# Editing a nanobody against (R)-2-hydroxyglutarate dehydrogenase

The target is (R)-2-hydroxyglutarate dehydrogenase (hgdH) from Acidaminococcus fermentans.

Target sequence: MKVLCYGVRDVELPIFEACNKEFGYDIKCVPDYLNTKETAEMAAGFDAVILRGNCFANKQNLDIYKKLGVKYILTRTAGTDHIDKEYAKELGFPMAFVPRYSPNAIAELAVTQAMMLLRHTAYTTSRTAKKNFKVDAFMFSKEVRNCTVGVVGLGRIGRVAAQIFHGMGATVIGEDVFEIKGIEDYCTQVSLDEVLEKSDIITIHAPYIKENGAVVTRDFLKKMKDGAILVNCARGQLVDTEAVIEAVESGKLGGYGCDVLDGEASVFGKDLEGQKLENPLFEKLVDLYPRVLITPHLGSYTDEAVKNMVEVSYQNLKDLAETGDCPNKIK

Starting nanobody, numbered sequentially along the chain: QVQLQESGGGLVQPGSSLRLSCAASGFDFSSLMMAWVRQAPGKGPEWVSSIQHSGTRTWYATSVKGRFSISRDNPSKTLYLQMNSLRPEDSAVYYCARENRVPEWWTYDYRGQGTQVTVSS

Modelled complex:
């Protein structure tokens, strides 16, 4: 079976090859994303494709895949909104995704951004990189053991973040739309209002459900403690970007960290140094450094996350090819 | 065995009110986020409203916001939808649904026969 893998970085290639030892596919990995007619036509002679979130399986590209004889569409992502699922089903494509890959990878990045904001390490190291070793009042910090950390969303990733902050000595509270059992040793489940009122640090680990809208609104921010830190490594649509900018500018937020932006495809993955960003909100966010920290969707860019994404994608393809179904089938 | 039994629908005039009920059994009702979903003839299912496990957070489709109110009574395992200022566009079979967590996402699990709401002059 011939498999074309899109959006593969050089450092990931050994993982793709090592994982394939158990499957024996004829794999080709390309750095390109599925986003043009030309990149869709790269699938000529392939039976299956493995996509990433910046790959767009729209009607045009799905039509090309059908014409080329591509049989299976896999995505090494938990999100599937980059695939026109209804049209793909109409064309008869079986599809599968990776619902879980490494909760630790995402949680660790969120903790890292929170700690950088709490301890002012982006500010201080940017100055020492220019040989300025003077200590000033903006470097004074609260220790995390004296903080309450609020976790919004107590799924797999949120629970790992809660465990890490608990291990660092923080008081950890959390909120979820479900009652979460088995967390009592490291997290107290409370209402959202209590998270907002009590937390020095809030980290967002909720899914984005279009029907529910953003979680972080102007009202959310108003209810937060003055000078609190907010981190979003989940989905960009969970946060009203304009509201967050206003809150940082006014000092309501002491810091904001994110690995995602609503509309991030316009900037992430690109070298835009020296250029003005087209989105004026993103321009403002960048200008707020170091009170705003932006990582460009790196949450799953780790050894364990890539290994899990690839292994599950290869297994999904095997299951679809052998039985016509798999546990991770996109419905 | 999971059971969801909807009631309270009927034929009413525009501007009227109805209160839908959903009796739940066979699962841990008080731990789950719950929803109302409706389906008009010839259309796909449309999400109407959701409510957090404790009842403290609620969400509404734009088409019903300000007119509909979701609530729950965890001791009696009952979900409610108060529908005010009903419009002909609200005519549908209304289903009570469990929201089931899947990784990074959740799905609606509705199993009852639903309750018909018809709004016509």
């Amino acid at each position: 079976m011939k498999v074309l893998c899109y959006g593969v970085r050089d450092v990931e290639l050994p993982i793709f090859e090592a994982c394939n030892k158990e499957f024996g596919y004829d794999i080709k990995c390309v750095p390109d994303y599925l986003n043009t007619k030309e990149t869709a036509e790269m699938a000529a002679g392939f039976d299956a494709v493995i996509l990433r979130g910046n790959c767009f399986a729209n009607k045009q590209n799905l039509d090309i895949y059908k014409k080329l004889g591509v049989k299976y569409i896999l995505t090494r992502t938990a999100g599937t909104d980059h695939i026109d699922k209804e049209y793909a089903k109409e064309l008869g494509f079986p599809m599968a995704f990776v619902p879980r890959y490494s909760p630790n990878a995402i949680a660790e990045l969120a903790v890292t951004q929170a700690m950088m904001l709490l301890r002012h390490t982006a500010y201080t190291t940017s100055r020492t990189a220019k040989k300025n070793f003077k200590v000033d009042a903006f470097m004074f910090s609260k220790e995390v053991r004296n903080c309450t950390v609020g976790v919004v969303g107590l799924g797999r990733i949120g629970r790992v973040a809660a465990q890490i902050f608990h291990g660092m000595g923080a008081t950890v509270i959390g909120e979820d739309v479900f009652e979460i059992k088995g967390i009592e040793d490291y997290c107290t489940q409370v209402s959202l209002d209590e998270v907002l009122e009590k937390s020095d640090i809030i980290t967002i680990h909720a899914p984005y459900i279009k029907e529910n809208g953003a979680v972080v609104t102007r009202d959310f921010l108003k209810k937060m403690k003055d000078g609190a830190i907010l981190v979003n490594c989940a989905r960009g649509q969970l946060v009203d970007t304009e509201a967050v900018i206003e809150a940082v500018e006014s000092g309501k937020l002491g810091g904001y960290g994110c690995d995602v932006l609503d509309g991030e495809a316009s900037v992430f993955g690109k070298d835009l140094e020296g250029q003005k960003l087209e989105n004026p909100l993103f321009e403002k966010l960048v200008d707020l450094y170091p009170r705003v920290l932006i990582t460009p969707h790196l949450g799953s860019y780790t050894d364990e996350a890539v290994k899990n994404m690839v292994e599950v994608s290869y297994q999904n393809l095997k299951d679809l090819a052998e039985t016509g179904d798999c546990p991770n089938k996109i419905k | 065995q999971v059971q969801l039994q909807e009631s309270g629908g009927g034929l009413v005039q525009p501007g009227s009110s109805l209160r839908l009920s959903c009796a739940a059994s066979g699962f841990d009702f008080s731990s789950l986020m719950m929803a109302w979903v409706r389906q008009a003839p010839g259309k796909g299912p449309e999400w109407v409203s959701s409510i957090q496990h404790s009842g403290t957070r609620t969400w509404y489709a734009t088409s019903v916001k300000g007119r509909f109110s979701i609530s729950r009574d965890n001791p009696s395992k009952t979900l409610y939808l108060q529908m005010n200022s009903l419009r002909p566009e609200d005519s549908a079979v209304y289903y009570c649904a469990r929201e089931n967590r899947v990784p990074e996402w959740w799905t609606y699990d509705y199993r009852g026969q639903g309750t018909q709401v018809t709004v016509s002059s």

Every structure and outcome below is a computed prediction, and none has been confirmed by experiment.

## 1. Met33→Ile

Each mutant is compared with the reference, the best design so far, which is initially the starting nanobody. Its Met33, in CDR1, rests against target Val177 and Phe178. The predicted effect of Met33→Ile is unfavorable for binding. No reliable pose emerges, perhaps because the shorter, β-branched isoleucine cannot follow the target loop as flexible methionine does. Met33 stays.

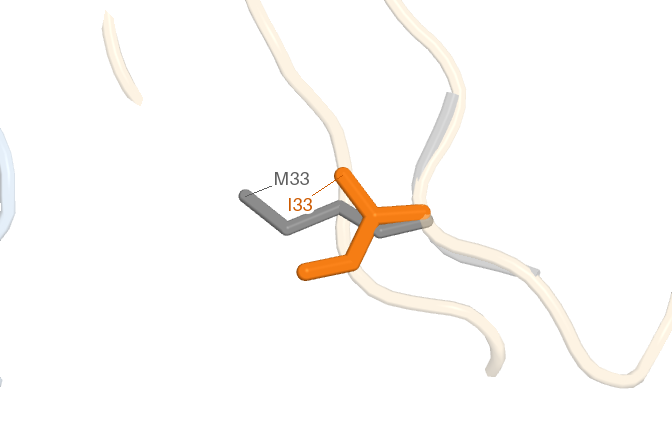
Met33→Ile, with the old binder overlaid on the new pose, the old side chain gray and the new orange; target residues, otherwise blue, are too distant to draw. Only one of the repeated predictions is pictured each time, with dashes for its possible hydrogen bonds; a bond that most other predictions lack is treated as absent in the text.

## 2. Gln52→Ser + Trp106→Tyr

In CDR2, Gln52 touches target Val177 and hydrogen-bonds to Glu175 and the Asp176 backbone. In CDR3, Trp106 lies against target Val177, Pro207 and Ile209. What the pair does, in the prediction, is boost binding, and this mutant becomes the reference.

Ser52 keeps only the Val177 contact, while Tyr106 meets target Phe178 and Ile209. Smaller side chains may seat the binder well enough to outweigh the lost hydrogen bonds, but neither edit can be credited alone.

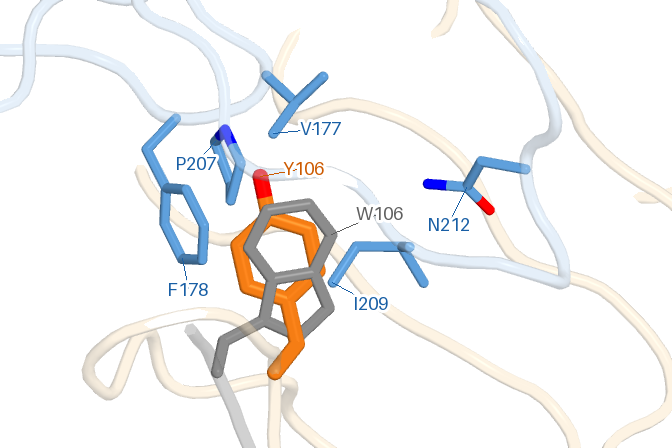
Trp106→Tyr beside target Val177, Phe178, Pro207, Ile209 and Asn212.

## 3. Met33→Phe + Ser52→Gln

Binder Met33 and Ser52 both touch target Val177, and Met33 also reaches Phe178. This mutant should, by prediction, bind far less avidly than the reference, and it is discarded. Its placement on the target is uncertain. A rigid ring and a longer glutamine may together crowd Val177.

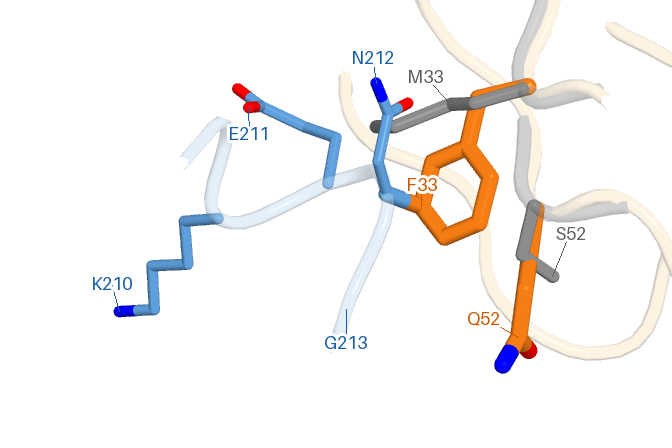
Met33→Phe + Ser52→Gln, with the old binder overlaid on the new pose, near target Lys210, Glu211, Asn212 and Gly213.

## 4. Met33→Gln + Ser52→Gln

The same two binder residues around target Val177 now both become glutamine. With these edits, the binder is expected to bind far less avidly, so neither is kept. Again there is no dependable pose. Glutamine resembles methionine in size but is polar, which suggests that position 33 needs hydrophobic character, although the edit at 52 may share the blame.

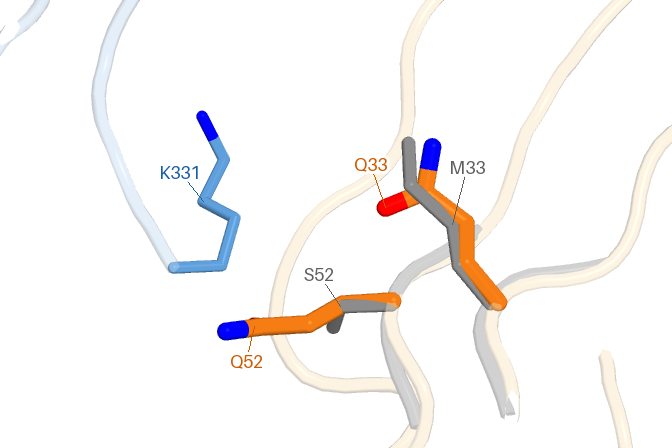
Met33→Gln + Ser52→Gln, with the old binder overlaid on the new pose, near target Lys331.

## 5. Ser52→Gln + His53→Gln

Binder Ser52 touches target Val177. Its neighbor His53 lies along target Val177, Phe178 and Glu179 and forms a backbone-to-backbone hydrogen bond with Val177. Carrying both edits, the modelled complex appears far less stable than the reference, which stands. The pose is too uncertain to assign contacts. Loss of the flat ring, added bulk at 52, or both could be responsible.

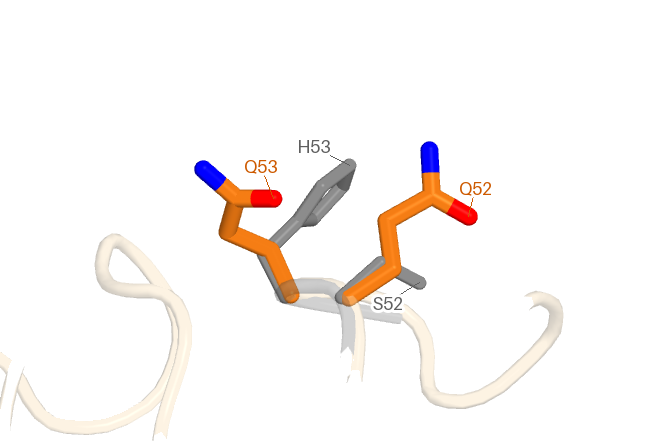
Ser52→Gln + His53→Gln, with the old binder overlaid on the new pose and no target residue near enough to draw.

## 6. Trp59→Asn

Trp59, in CDR2, covers target Val177 and Asn212. Trp59→Asn pushes predicted binding sharply downward and is dropped. The binder finds no convincing position, probably because a small polar amide cannot replace the broad indole surface over the valine.

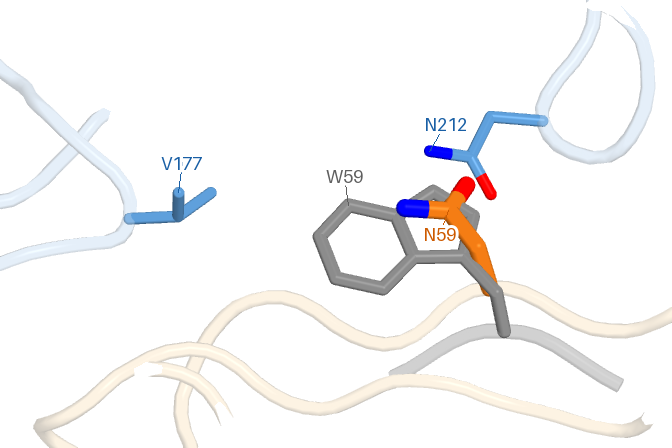
Trp59→Asn beside target Val177 and Asn212.

## 7. Glu99→Met

Glu99, in CDR3, only grazes target Phe178. The computed effect of Glu99→Met is strongly favorable for binding, and the edit joins the reference.

Met99 makes equally marginal contact with Phe178, so direct contacts do not explain the gain. One possibility is that a neutral, hydrophobic side chain is easier to accommodate than a carboxylate near a phenyl ring in an acidic target loop.

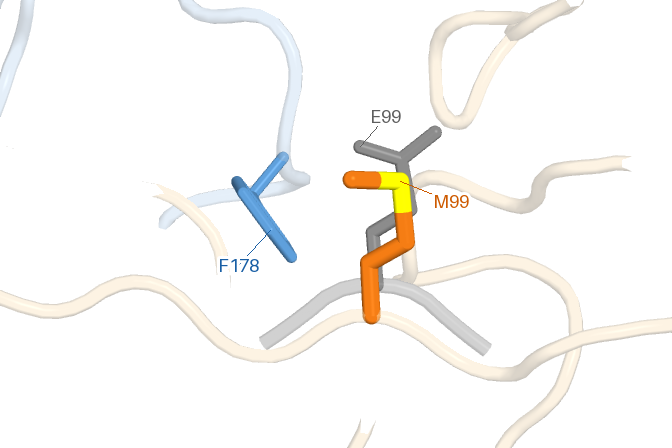
Glu99→Met beside target Phe178.

## 8. Trp105→Gln

Trp105, in CDR3, just brushes target Ile209. What Trp105→Gln does is leave predicted binding about as it was, so the reference is unchanged. Gln105 touches Ile209 just as lightly, suggesting that the indole contributes little.

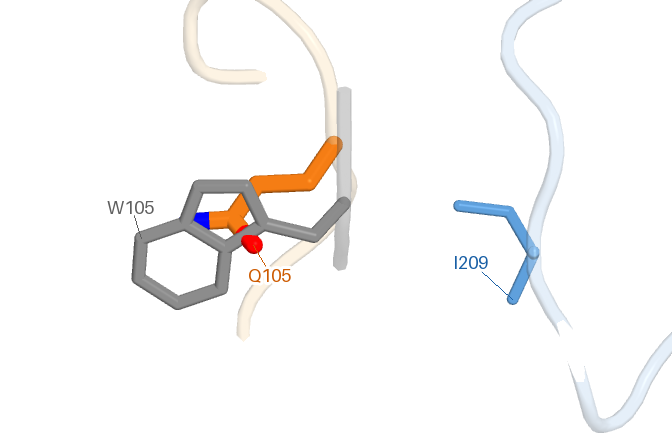
Trp105→Gln beside target Ile209.

## 9. Trp105→Ala

This edit trims the same binder side chain, at the edge of target Ile209, to a methyl group. The mutant should bind about as the reference does, according to the prediction, and is not carried forward.

Ala105 skims target Pro207 and Ile209. Elsewhere, binder Arg57 gains packing against target Glu175, and binder Arg101 trades target Phe178 for Gly155. Bulk at 105 again seems dispensable.

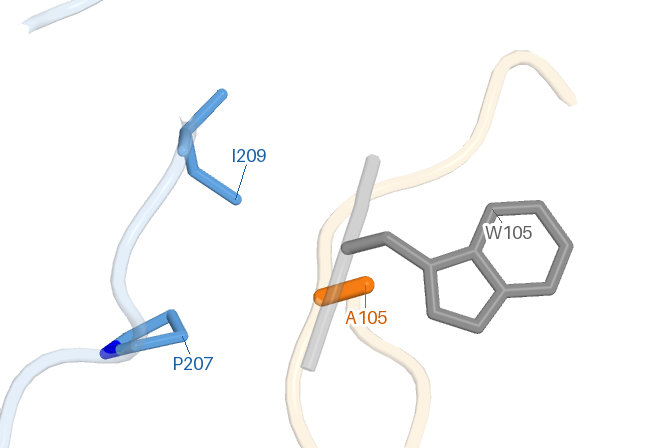
Trp105→Ala beside target Pro207 and Ile209.

## 10. His53→Tyr

In the present reference, binder His53 hydrogen-bonds to target Gln189, besides its backbone bond to Val177 and its packing from Val177 to Glu179. With His53→Tyr, the modelled binder may well bind much as before, and histidine stays.

Tyr53 preserves all these contacts, probably because it too offers a flat ring with a polar group. Binder Arg57 gains packing against target Glu175, while binder Asp28 loses its salt bridge to target Lys181.

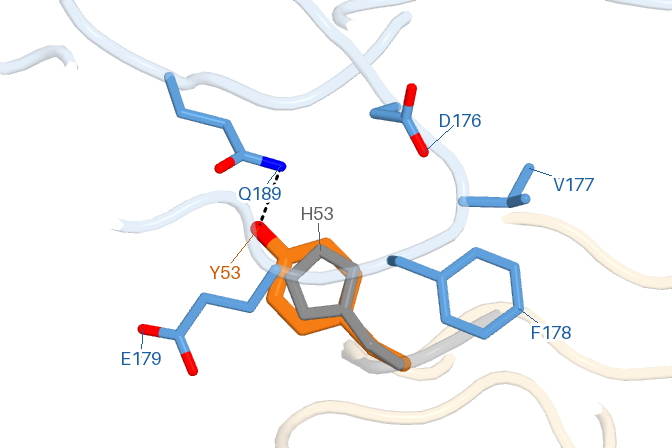
His53→Tyr beside target Asp176, Val177, Phe178, Glu179 and Gln189.

## 11. Trp105→Gly

Here binder Trp105, with its glancing contact to target Ile209, loses its side chain entirely. Carrying Trp105→Gly, the predicted complex appears more stable than the reference, and this mutant takes its place.

Gly105 only skims target Pro207 and Ile209, as alanine does, so contacts leave the gain unexplained. Since glutamine and alanine are neutral, removing the indole seems insufficient. Glycine's backbone freedom may let CDR3 settle more comfortably.

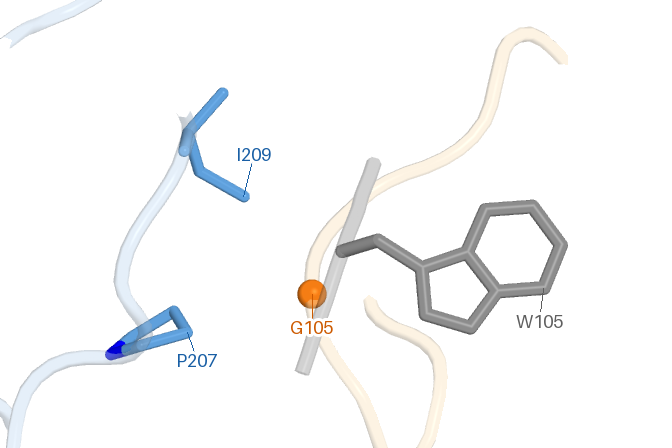
Trp105→Gly beside target Pro207 and Ile209.

## 12. His53→Val

Binder His53 still spans target Val177, Phe178 and Glu179. His53→Val pushes computed binding steeply downward and is rejected.

Val53 retains the backbone bond and the packing with Val177 and Phe178, but no longer reaches Glu179. Binder Ser31 also exchanges a hydrogen bond to Glu179 for simple packing. New packing of binder Arg57 on target Glu175, and binder Pro103 on target Phe97, does not compensate. Valine probably lacks the reach that histidine and tyrosine share.

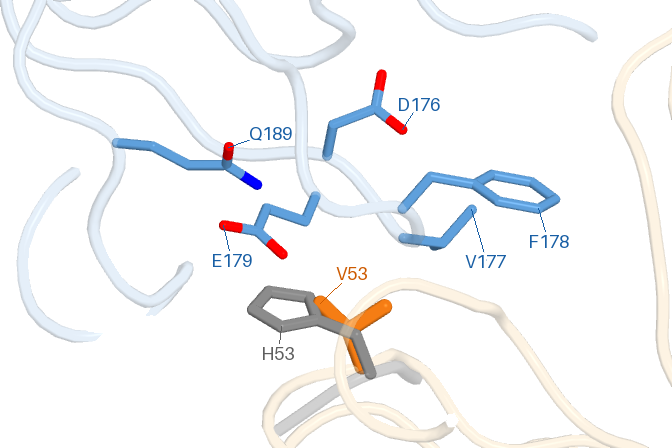
His53→Val beside target Asp176, Val177, Phe178, Glu179 and Gln189.

## 13. His53→Lys + Arg57→Glu

Binder His53 lines the target loop from Val177 to Glu179, while Arg57, also in CDR2, forms a salt bridge with target Glu175 and leans on Leu192. The predicted effect of the pair is strongly unfavorable for binding, and the reference stands. No trustworthy pose results. Glu57 could repel Glu175, and lysine lacks a ring for packing, but the two effects cannot be separated.

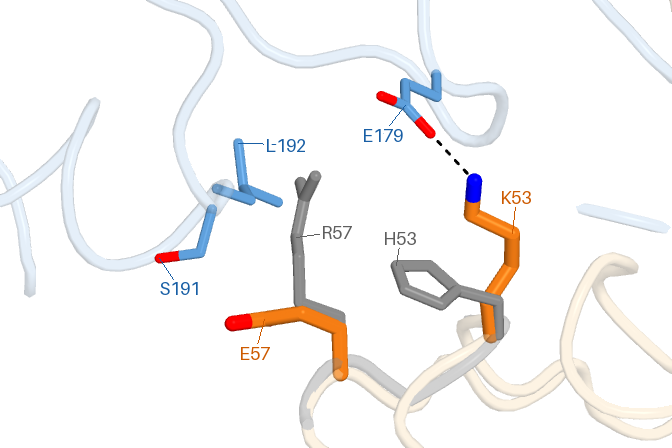
His53→Lys + Arg57→Glu, with the old binder overlaid on the new pose, near target Glu179, Ser191 and Leu192.

## 14. Arg57→Val

Binder Arg57, the partner of target Glu175 and Leu192, now changes alone. What Arg57→Val does is reduce predicted binding, so arginine stays. Val57 scarcely reaches either target residue and forms no salt bridge, suggesting that charge, length or both matter here.

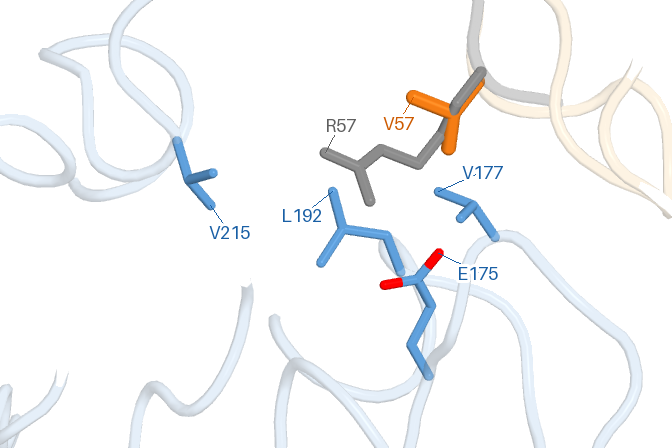
Arg57→Val beside target Glu175, Val177, Leu192 and Val215.

## The resulting design

The best design carries Gln52→Ser + Glu99→Met + Trp105→Gly + Trp106→Tyr. Its interface is modelled with confidence, and it is predicted to bind far better than the starting nanobody.

Final sequence: QVQLQESGGGLVQPGSSLRLSCAASGFDFSSLMMAWVRQAPGKGPEWVSSISHSGTRTWYATSVKGRFSISRDNPSKTLYLQMNSLRPEDSAVYYCARMNRVPEGYTYDYRGQGTQVTVSS

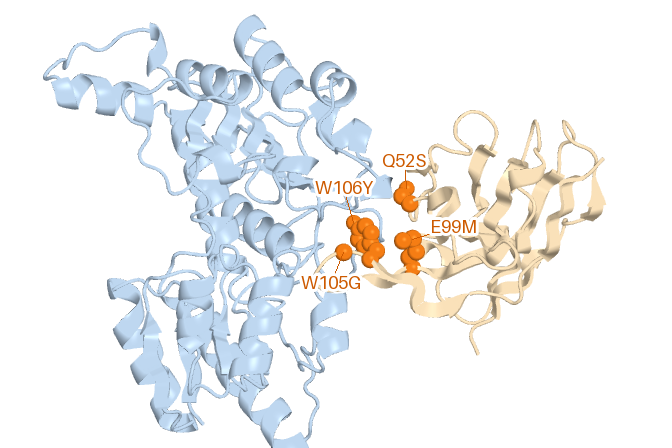
The whole final complex, with the target pale blue, the binder pale orange and the side chains that differ from the start as orange spheres.

## What this target wants from a binder

The predictions favor a binder that encloses target Val177 and Phe178, a hydrophobic pair flanked by acidic residues. Binder Leu32, Met33, Ser52, His53, Trp59 and Tyr106 supply this packing, while the backbones of Ser31 and His53 hydrogen-bond to the loop. Around it, binder Arg57, Arg101 and Asp28 form salt bridges with target Glu175, Asp176 and Lys181, respectively.

On the binder, the favored choices are flexible, hydrophobic methionine at 33, a histidine or tyrosine ring at 53, long, positive arginine at 57 and a broad aromatic at 59. Ser52 and Tyr106 are favored as a pair. At the margin of the interface, methionine is preferred to glutamate at 99, and glycine does best at 105.

The predictions argue against the β-branched replacements tried at 33, 53 and 57, and against a small polar residue at 59. Phenylalanine or glutamine at 33, glutamine at 52, glutamine or lysine at 53 and glutamate at 57 also warrant caution, although they are tested only in combination.